Interviewer: How does the starting nanobody sit on its target, a bacterial ChrR-like cupin domain-containing protein?

Target: MEGASLTLSPHCQEGGRMPQSDSSPRTQSPAVPPWRSVRIDDVEPVIVGPGCLRRDLPSTRDVRVWVVDMVPGSQWPSVDVHDTGEEVFVMSGELIEGEQRLGPGSYLFFPPGSRHQPRTETGVRLFGINPVAPVVAR

Starting nanobody: QVQLVESGGGLVQPGGRLRLSCAASGFTLPPTLMQWYRQSPGTERELVAAIILSSGRTDYGDSVKGRFTISRDNAKTTVYLEMNSLKPEDTATYYCSAARTYLAYWGRGTQVTVSS

In silico complex, binder last:
Amino acid sequence: MEGASLTLSPHCQEGGRMPQSDSSPRTQSPAVPPWRSVRIDDVEPVIVGPGCLRRDLPSTRDVRVWVVDMVPGSQWPSVDVHDTGEEVFVMSGELIEGEQRLGPGSYLFFPPGSRHQPRTETGVRLFGINPVAPVVAR
Amino acid sequence: QVQLVESGGGLVQPGGRLRLSCAASGFTLPPTLMQWYRQSPGTERELVAAIILSSGRTDYGDSVKGRFTISRDNAKTTVYLEMNSLKPEDTATYYCSAARTYLAYWGRGTQVTVSS
């Protein structure tokens, strides 16, 4: 609900407690930004297929967050199978999934075990999230 | 204003070699990805080789692995395709492509003909 709301107060220490006496550090900066930003276009991509680039973004959760660029006329290199599921948002251009054409603002989700091989005629930029596979028990 | 100029195509005998060049200019920010594609008459355009300019990571189409090598000269914003052990099925128009995001720019292509 709080879209870009600030969740600043992880350092709200608590109530009522006296700091201790103390010597607050003399040169210490009191502010560490509570948030960070990354420009997608500054992230180094990897090639995942012909005309297909992925940029992996940082995340504060156990998910992989990424942006994929597919140039016009490209297709994902193989049938993609999602062991842990995948959520995709079309940022720009048009994604083709099977017989469906999906423009900007489209949100898709693929349950674990789903199979698909997306393509594009116009080029497309996708934002997506995959749950991280559970750590294999020792 | 973006221009991609391919050169180095020609006629060569089977087993021969050629080196293609693609010089890119006019980009406001450097391209991230440069690729070589080829198209033979009656076929769809296929990927030959790709390189990420910043890292040098490469990828190749299956039909050319081990025979073709893509390389870069970032000072000139130029990529090369060394083609060895050429076969008649490598005959095609070879196109250079450059992209920074999902939009791609293409050169006009250079013809490679492998014939005895």

Designer: Numbering each chain sequentially, binder T32 and L33 in CDR1 and I52 and D59 in CDR2 cover target P45, I47 and L53. Binder S54 hydrogen-bonds to target E44, while framework Y37 and L47 meet target G51 and P50. CDR3 reaches target R55, V71 and the region around V124. These complexes are models, and every binding outcome is a prediction drawn from them.

Interviewer: What does Q35->W do?

Designer: It is predicted to bind worse. Binder Q35, in CDR1, only brushes target P50 and G51, and the mutant has no reliable placement. Tryptophan's double ring may fit poorly here.

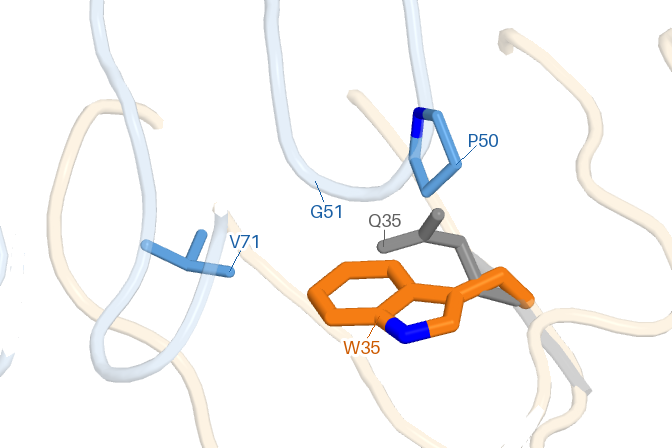
Q35->W overlaid on the earlier pose near target P50, G51 and V71, with the old side chain gray, the new orange and target residues blue. Only one of the repeated predictions is pictured each time, with dashes for its possible hydrogen bonds; the text counts only contacts that most of the models share.

Interviewer: And L33->R?

Designer: The predicted effect is negative. Binder L33 rests against target I47 and L53, whereas arginine leaves the docking uncertain. That greasy patch probably offers little compensation for burying a charge.

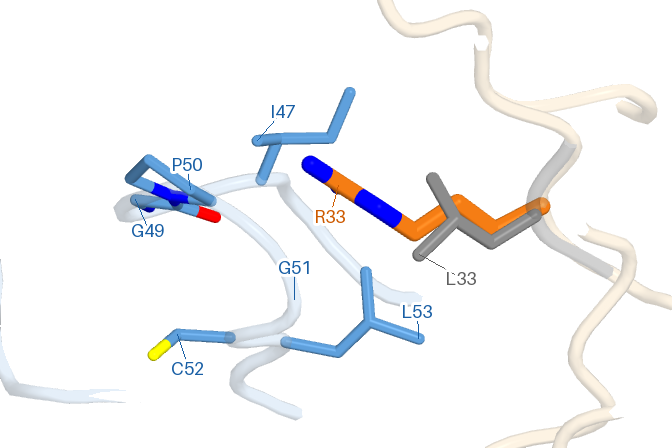
L33->R overlaid on the earlier pose near target I47 and L53.

Interviewer: What about R57->G, in CDR2?

Designer: It is predicted to improve binding and becomes the current lead. Arginine grazes target V46 and I47, and glycine only I47, so the contacts don't explain the gain.

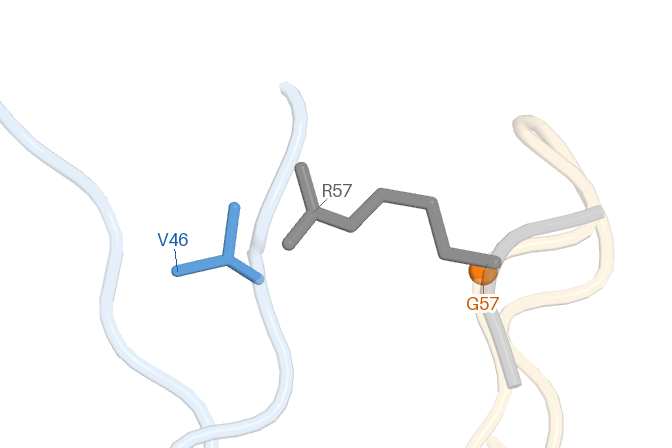
R57->G beside target V46.

Interviewer: How does S54->D fare?

Designer: It comes out far behind in the prediction. Serine hydrogen-bonds to target E44, but aspartate gives no convincing complex. Two neighboring negative charges would likely repel.

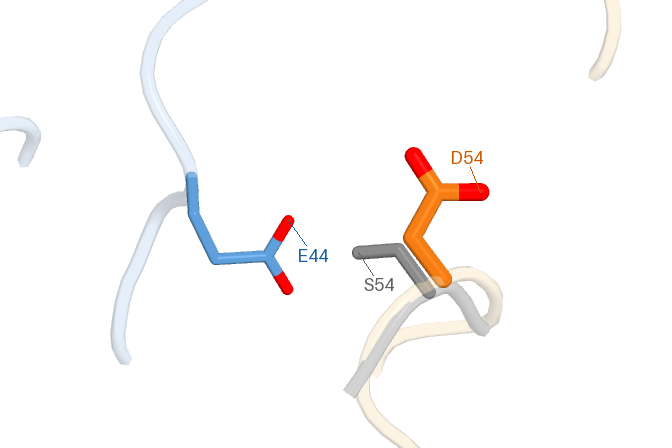
S54->D beside target E44.

Interviewer: And L33->M + S54->I + S55->N?

Designer: This mutant is predicted to bind much worse, with no dependable pose. It alters the leucine against target I47 and L53 and both serines that hydrogen-bond to target E44. Isoleucine's side chain cannot make that bond, though no single change can be blamed.

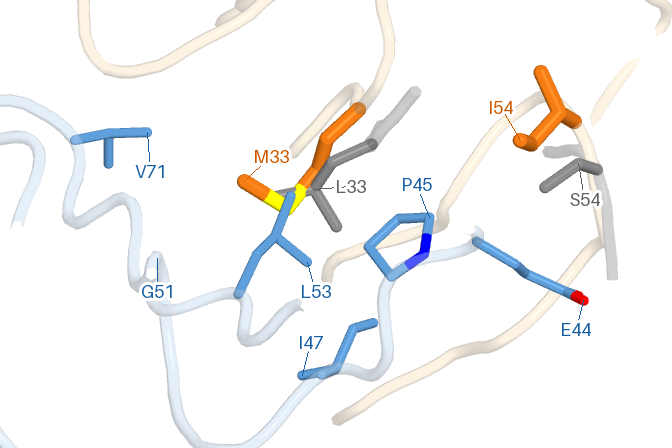
L33->M and S54->I near target E44, I47 and L53.

Interviewer: What happens with Y102->G, in CDR3?

Designer: The predicted effect is strongly negative. Tyrosine lies across target D69, S92 and G123 through R125, and with glycine the binder's position is uncertain. Removing the side chain entirely may both cost packing and loosen the loop.

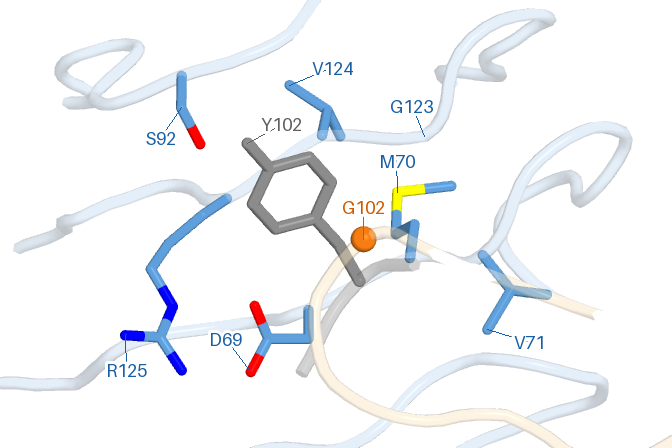
Y102->G near target D69, S92, V124 and R125.

Interviewer: And I52->S?

Designer: It is predicted to impair binding severely. Binder I52 nestles against target P45, I47 and L53. Small, polar serine presumably cannot cover that nonpolar surface, and no clear pose emerges.

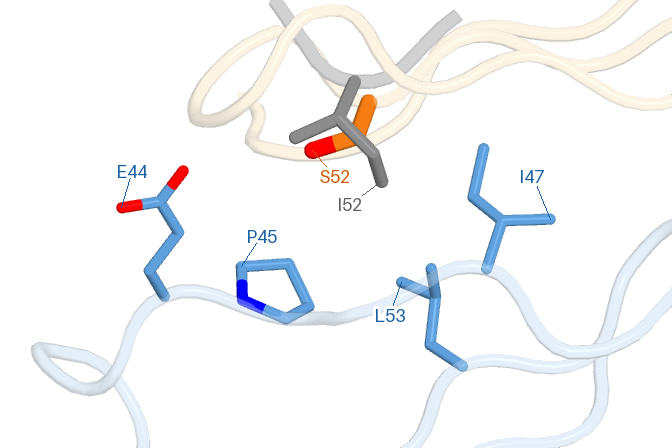
I52->S near target P45, I47 and L53.

Interviewer: What about its neighbor, I51->W?

Designer: That scores far below the current lead. Binder I51 hardly meets target I47, yet the mutant cannot be placed reliably. The large ring may disturb the nanobody's own packing beneath CDR2.

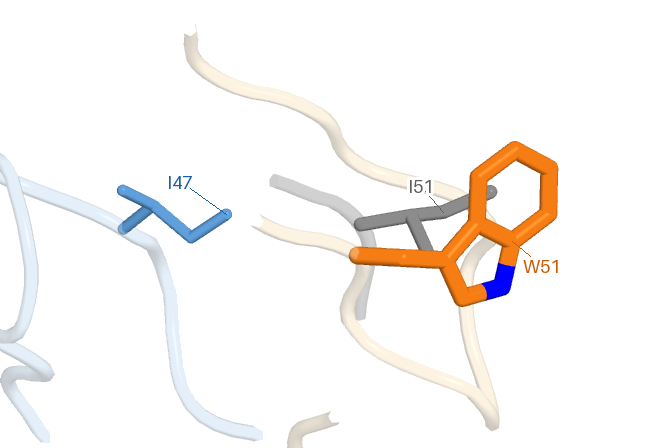
I51->W beside target I47.

Interviewer: How about T32->V?

Designer: It comes out ahead in the prediction and is kept. Both residues lean on target P45, and swapping a hydroxyl for a methyl plausibly suits proline's nonpolar ring. Binder S55 also gains packing against target E44.

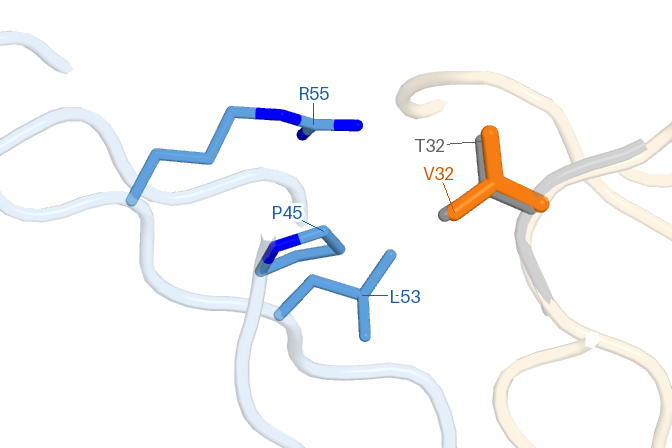
T32->V near target P45, L53 and R55.

Interviewer: And D59->S?

Designer: This one is predicted to bind worse. Serine still meets target I47, as aspartate does, but binder S55 loses its packing against target E44. The local contacts offer no clear cause.

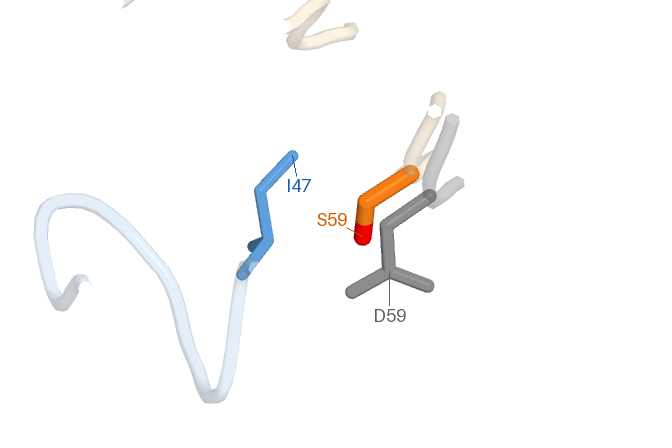
D59->S beside target I47.

Interviewer: What does V32->Q + A99->V + T101->S do?

Designer: It scores far below the current lead. Binder Q32 trades packing on target P45 for a hydrogen bond to target R55. In CDR3, V99 settles against target V71, while S101 largely withdraws from target R125. Binder I52 gains contacts, but binder Q35 loses its hydrogen bond to the target's G51 backbone. The losses apparently outweigh the gains, though the changes cannot be separated.

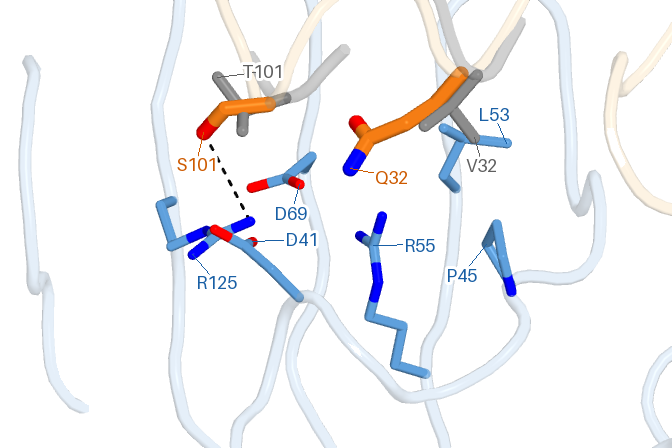
T101->S and V32->Q near target P45, R55 and R125.

Interviewer: And T101->R + Y102->S?

Designer: The pair is predicted to bind better and carries forward. Binder R101 keeps threonine's contact with target R125, despite their like charges, and adds a salt bridge to target D41. Binder S102 covers less than tyrosine but retains target G123 and V124. Binder I52 gains target V46 and L53, while binder V32 leaves target P45. The salt bridge may offset the lost ring, but neither change is isolated.

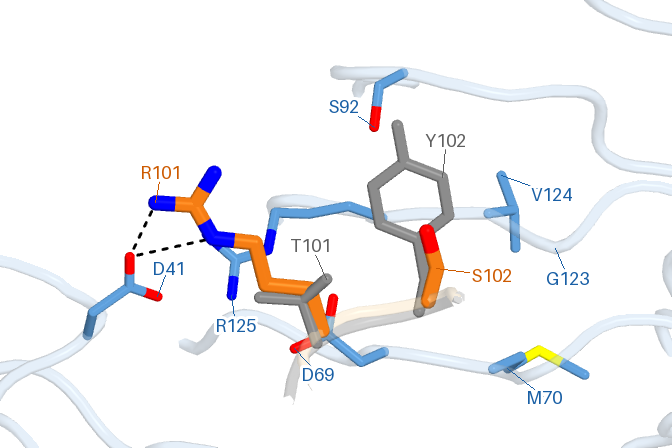
T101->R and Y102->S near target D41, G123, V124 and R125.

Interviewer: What about S102->N?

Designer: It scores about level, so serine stays. Both small polar residues touch target G123 and V124, which may be enough here. Binder Y37 loses its hydrogen bond to the target's G51 backbone without evident cost.

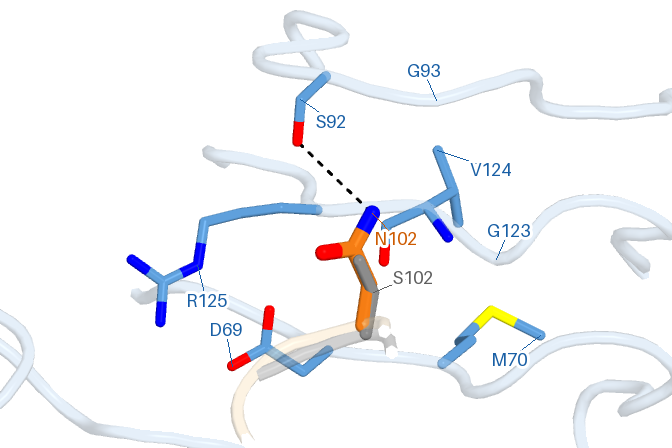
S102->N near target G123 and V124.

Interviewer: How does Q35->Y + T58->I + A104->Y fare?

Designer: The predicted effect is positive, making this the current lead. Binder Y35 packs against target V71, replacing glutamine's bond to the target's G51 backbone. In CDR3, Y104 extends alanine's contact with target V71 to P72 and G123, while binder position 58 still only skims target I47.

The pose shifts too. Framework R45 reaches target P72 and the E121 backbone, and framework L47 reaches target V71, while binder L33 leaves target I47 and binder Y37 leaves target P50 and G51. The tyrosine rings plausibly suit the valine and proline surface, but credit belongs to the set.

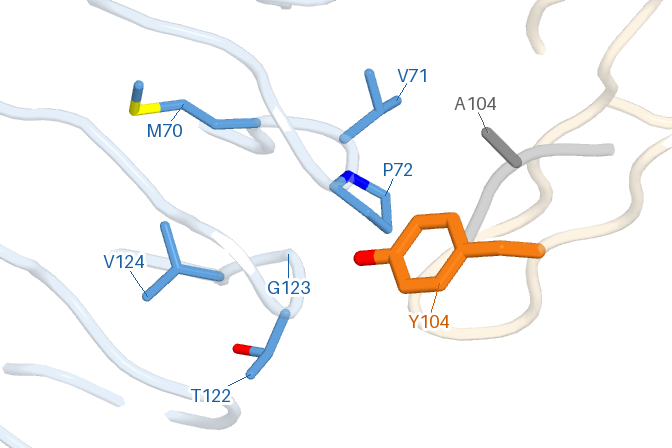
A104->Y near target V71, P72 and G123.

Interviewer: And Y35->M?

Designer: It comes out behind in the prediction. Methionine still touches target V71, and binder Y37 and S102 gain contacts. However, binder R45 loses target P72 and E121, and binder L47 loses target P50. Tyrosine may hold the framework in a more favorable position.

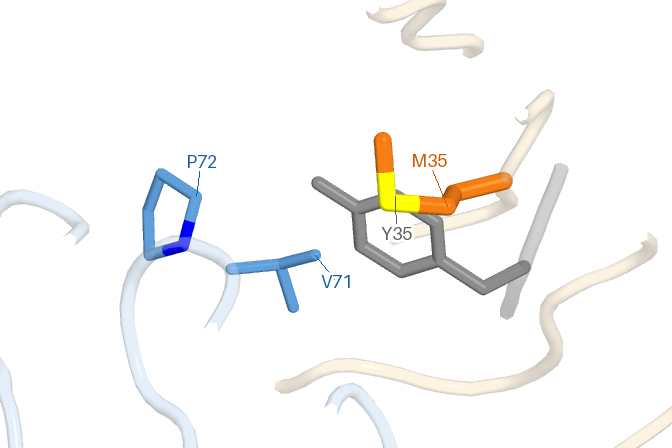
Y35->M near target V71 and P72.

Interviewer: What about S55->I + D59->P + R101->K?

Designer: Together they are predicted to impair binding greatly, leaving no trustworthy pose. In the current lead, binder S55 barely reaches target E44, binder D59 lies along target I47, G49 and P50 and hydrogen-bonds to the G49 backbone, and binder R101 pairs with target D41. Proline could break that hydrogen bond and distort the strand, and lysine has less reach than arginine, but their shares are unknown.

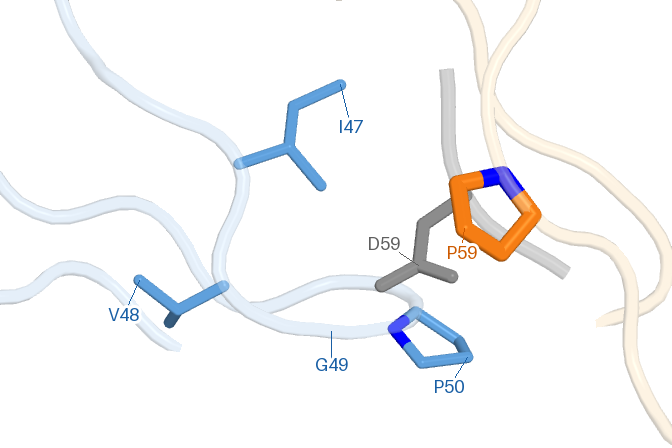
D59->P near target I47, G49 and P50.

Interviewer: And Y35->D + S55->A?

Designer: That mutant is predicted to bind far worse, and its placement is unresolved. Binder S55 has little contact with target E44, so the likelier cause is replacing a ring with a charge beside nonpolar target V71, although alanine may contribute.

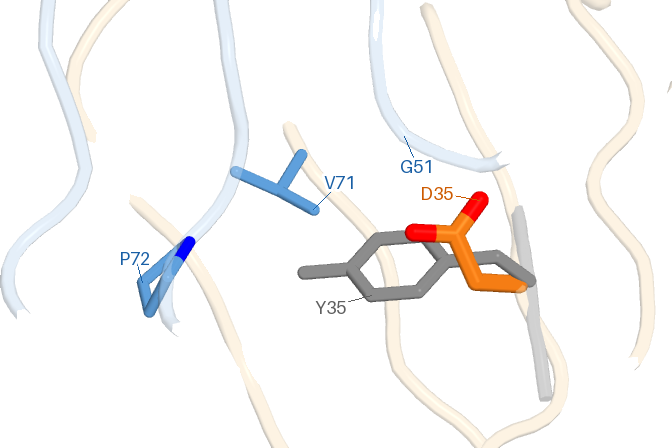
Y35->D overlaid on the earlier pose near target G51, V71 and P72.

Interviewer: Which design is best overall?

Designer: The one carrying T32->V + Q35->Y + R57->G + T58->I + T101->R + Y102->S + A104->Y. It is predicted to bind far better than the start, with a confidently modeled interface.

Its sequence: QVQLVESGGGLVQPGGRLRLSCAASGFTLPPVLMYWYRQSPGTERELVAAIILSSGGIDYGDSVKGRFTISRDNAKTTVYLEMNSLKPEDTATYYCSAARRSLYYWGRGTQVTVSS

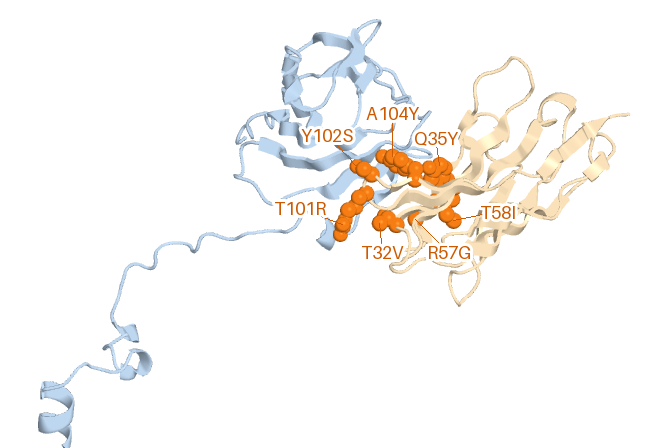
The whole final complex, with the target pale blue, the binder pale orange and side chains that differ from the start as orange spheres.

Interviewer: What does this target want from a binder?

Designer: The predictions favor covering two nonpolar patches. Aliphatic binder residues L33 and I52 take the one around target I47 and L53, while aromatic Y35 and Y104 take target V71 and P72, supported by framework Y37, R45, L47 and W106.

Around these, they favor polar partners: binder S54 for target E44, binder D59 for the target's G49 backbone, and binder R101 for target D41. Alongside that arginine, serine or asparagine suffices at binder position 102.

On the binder, they disfavor charges facing either nonpolar patch, an acid at 54, serine at 52 or 59, tryptophan at 35 or 51, and glycine at 102.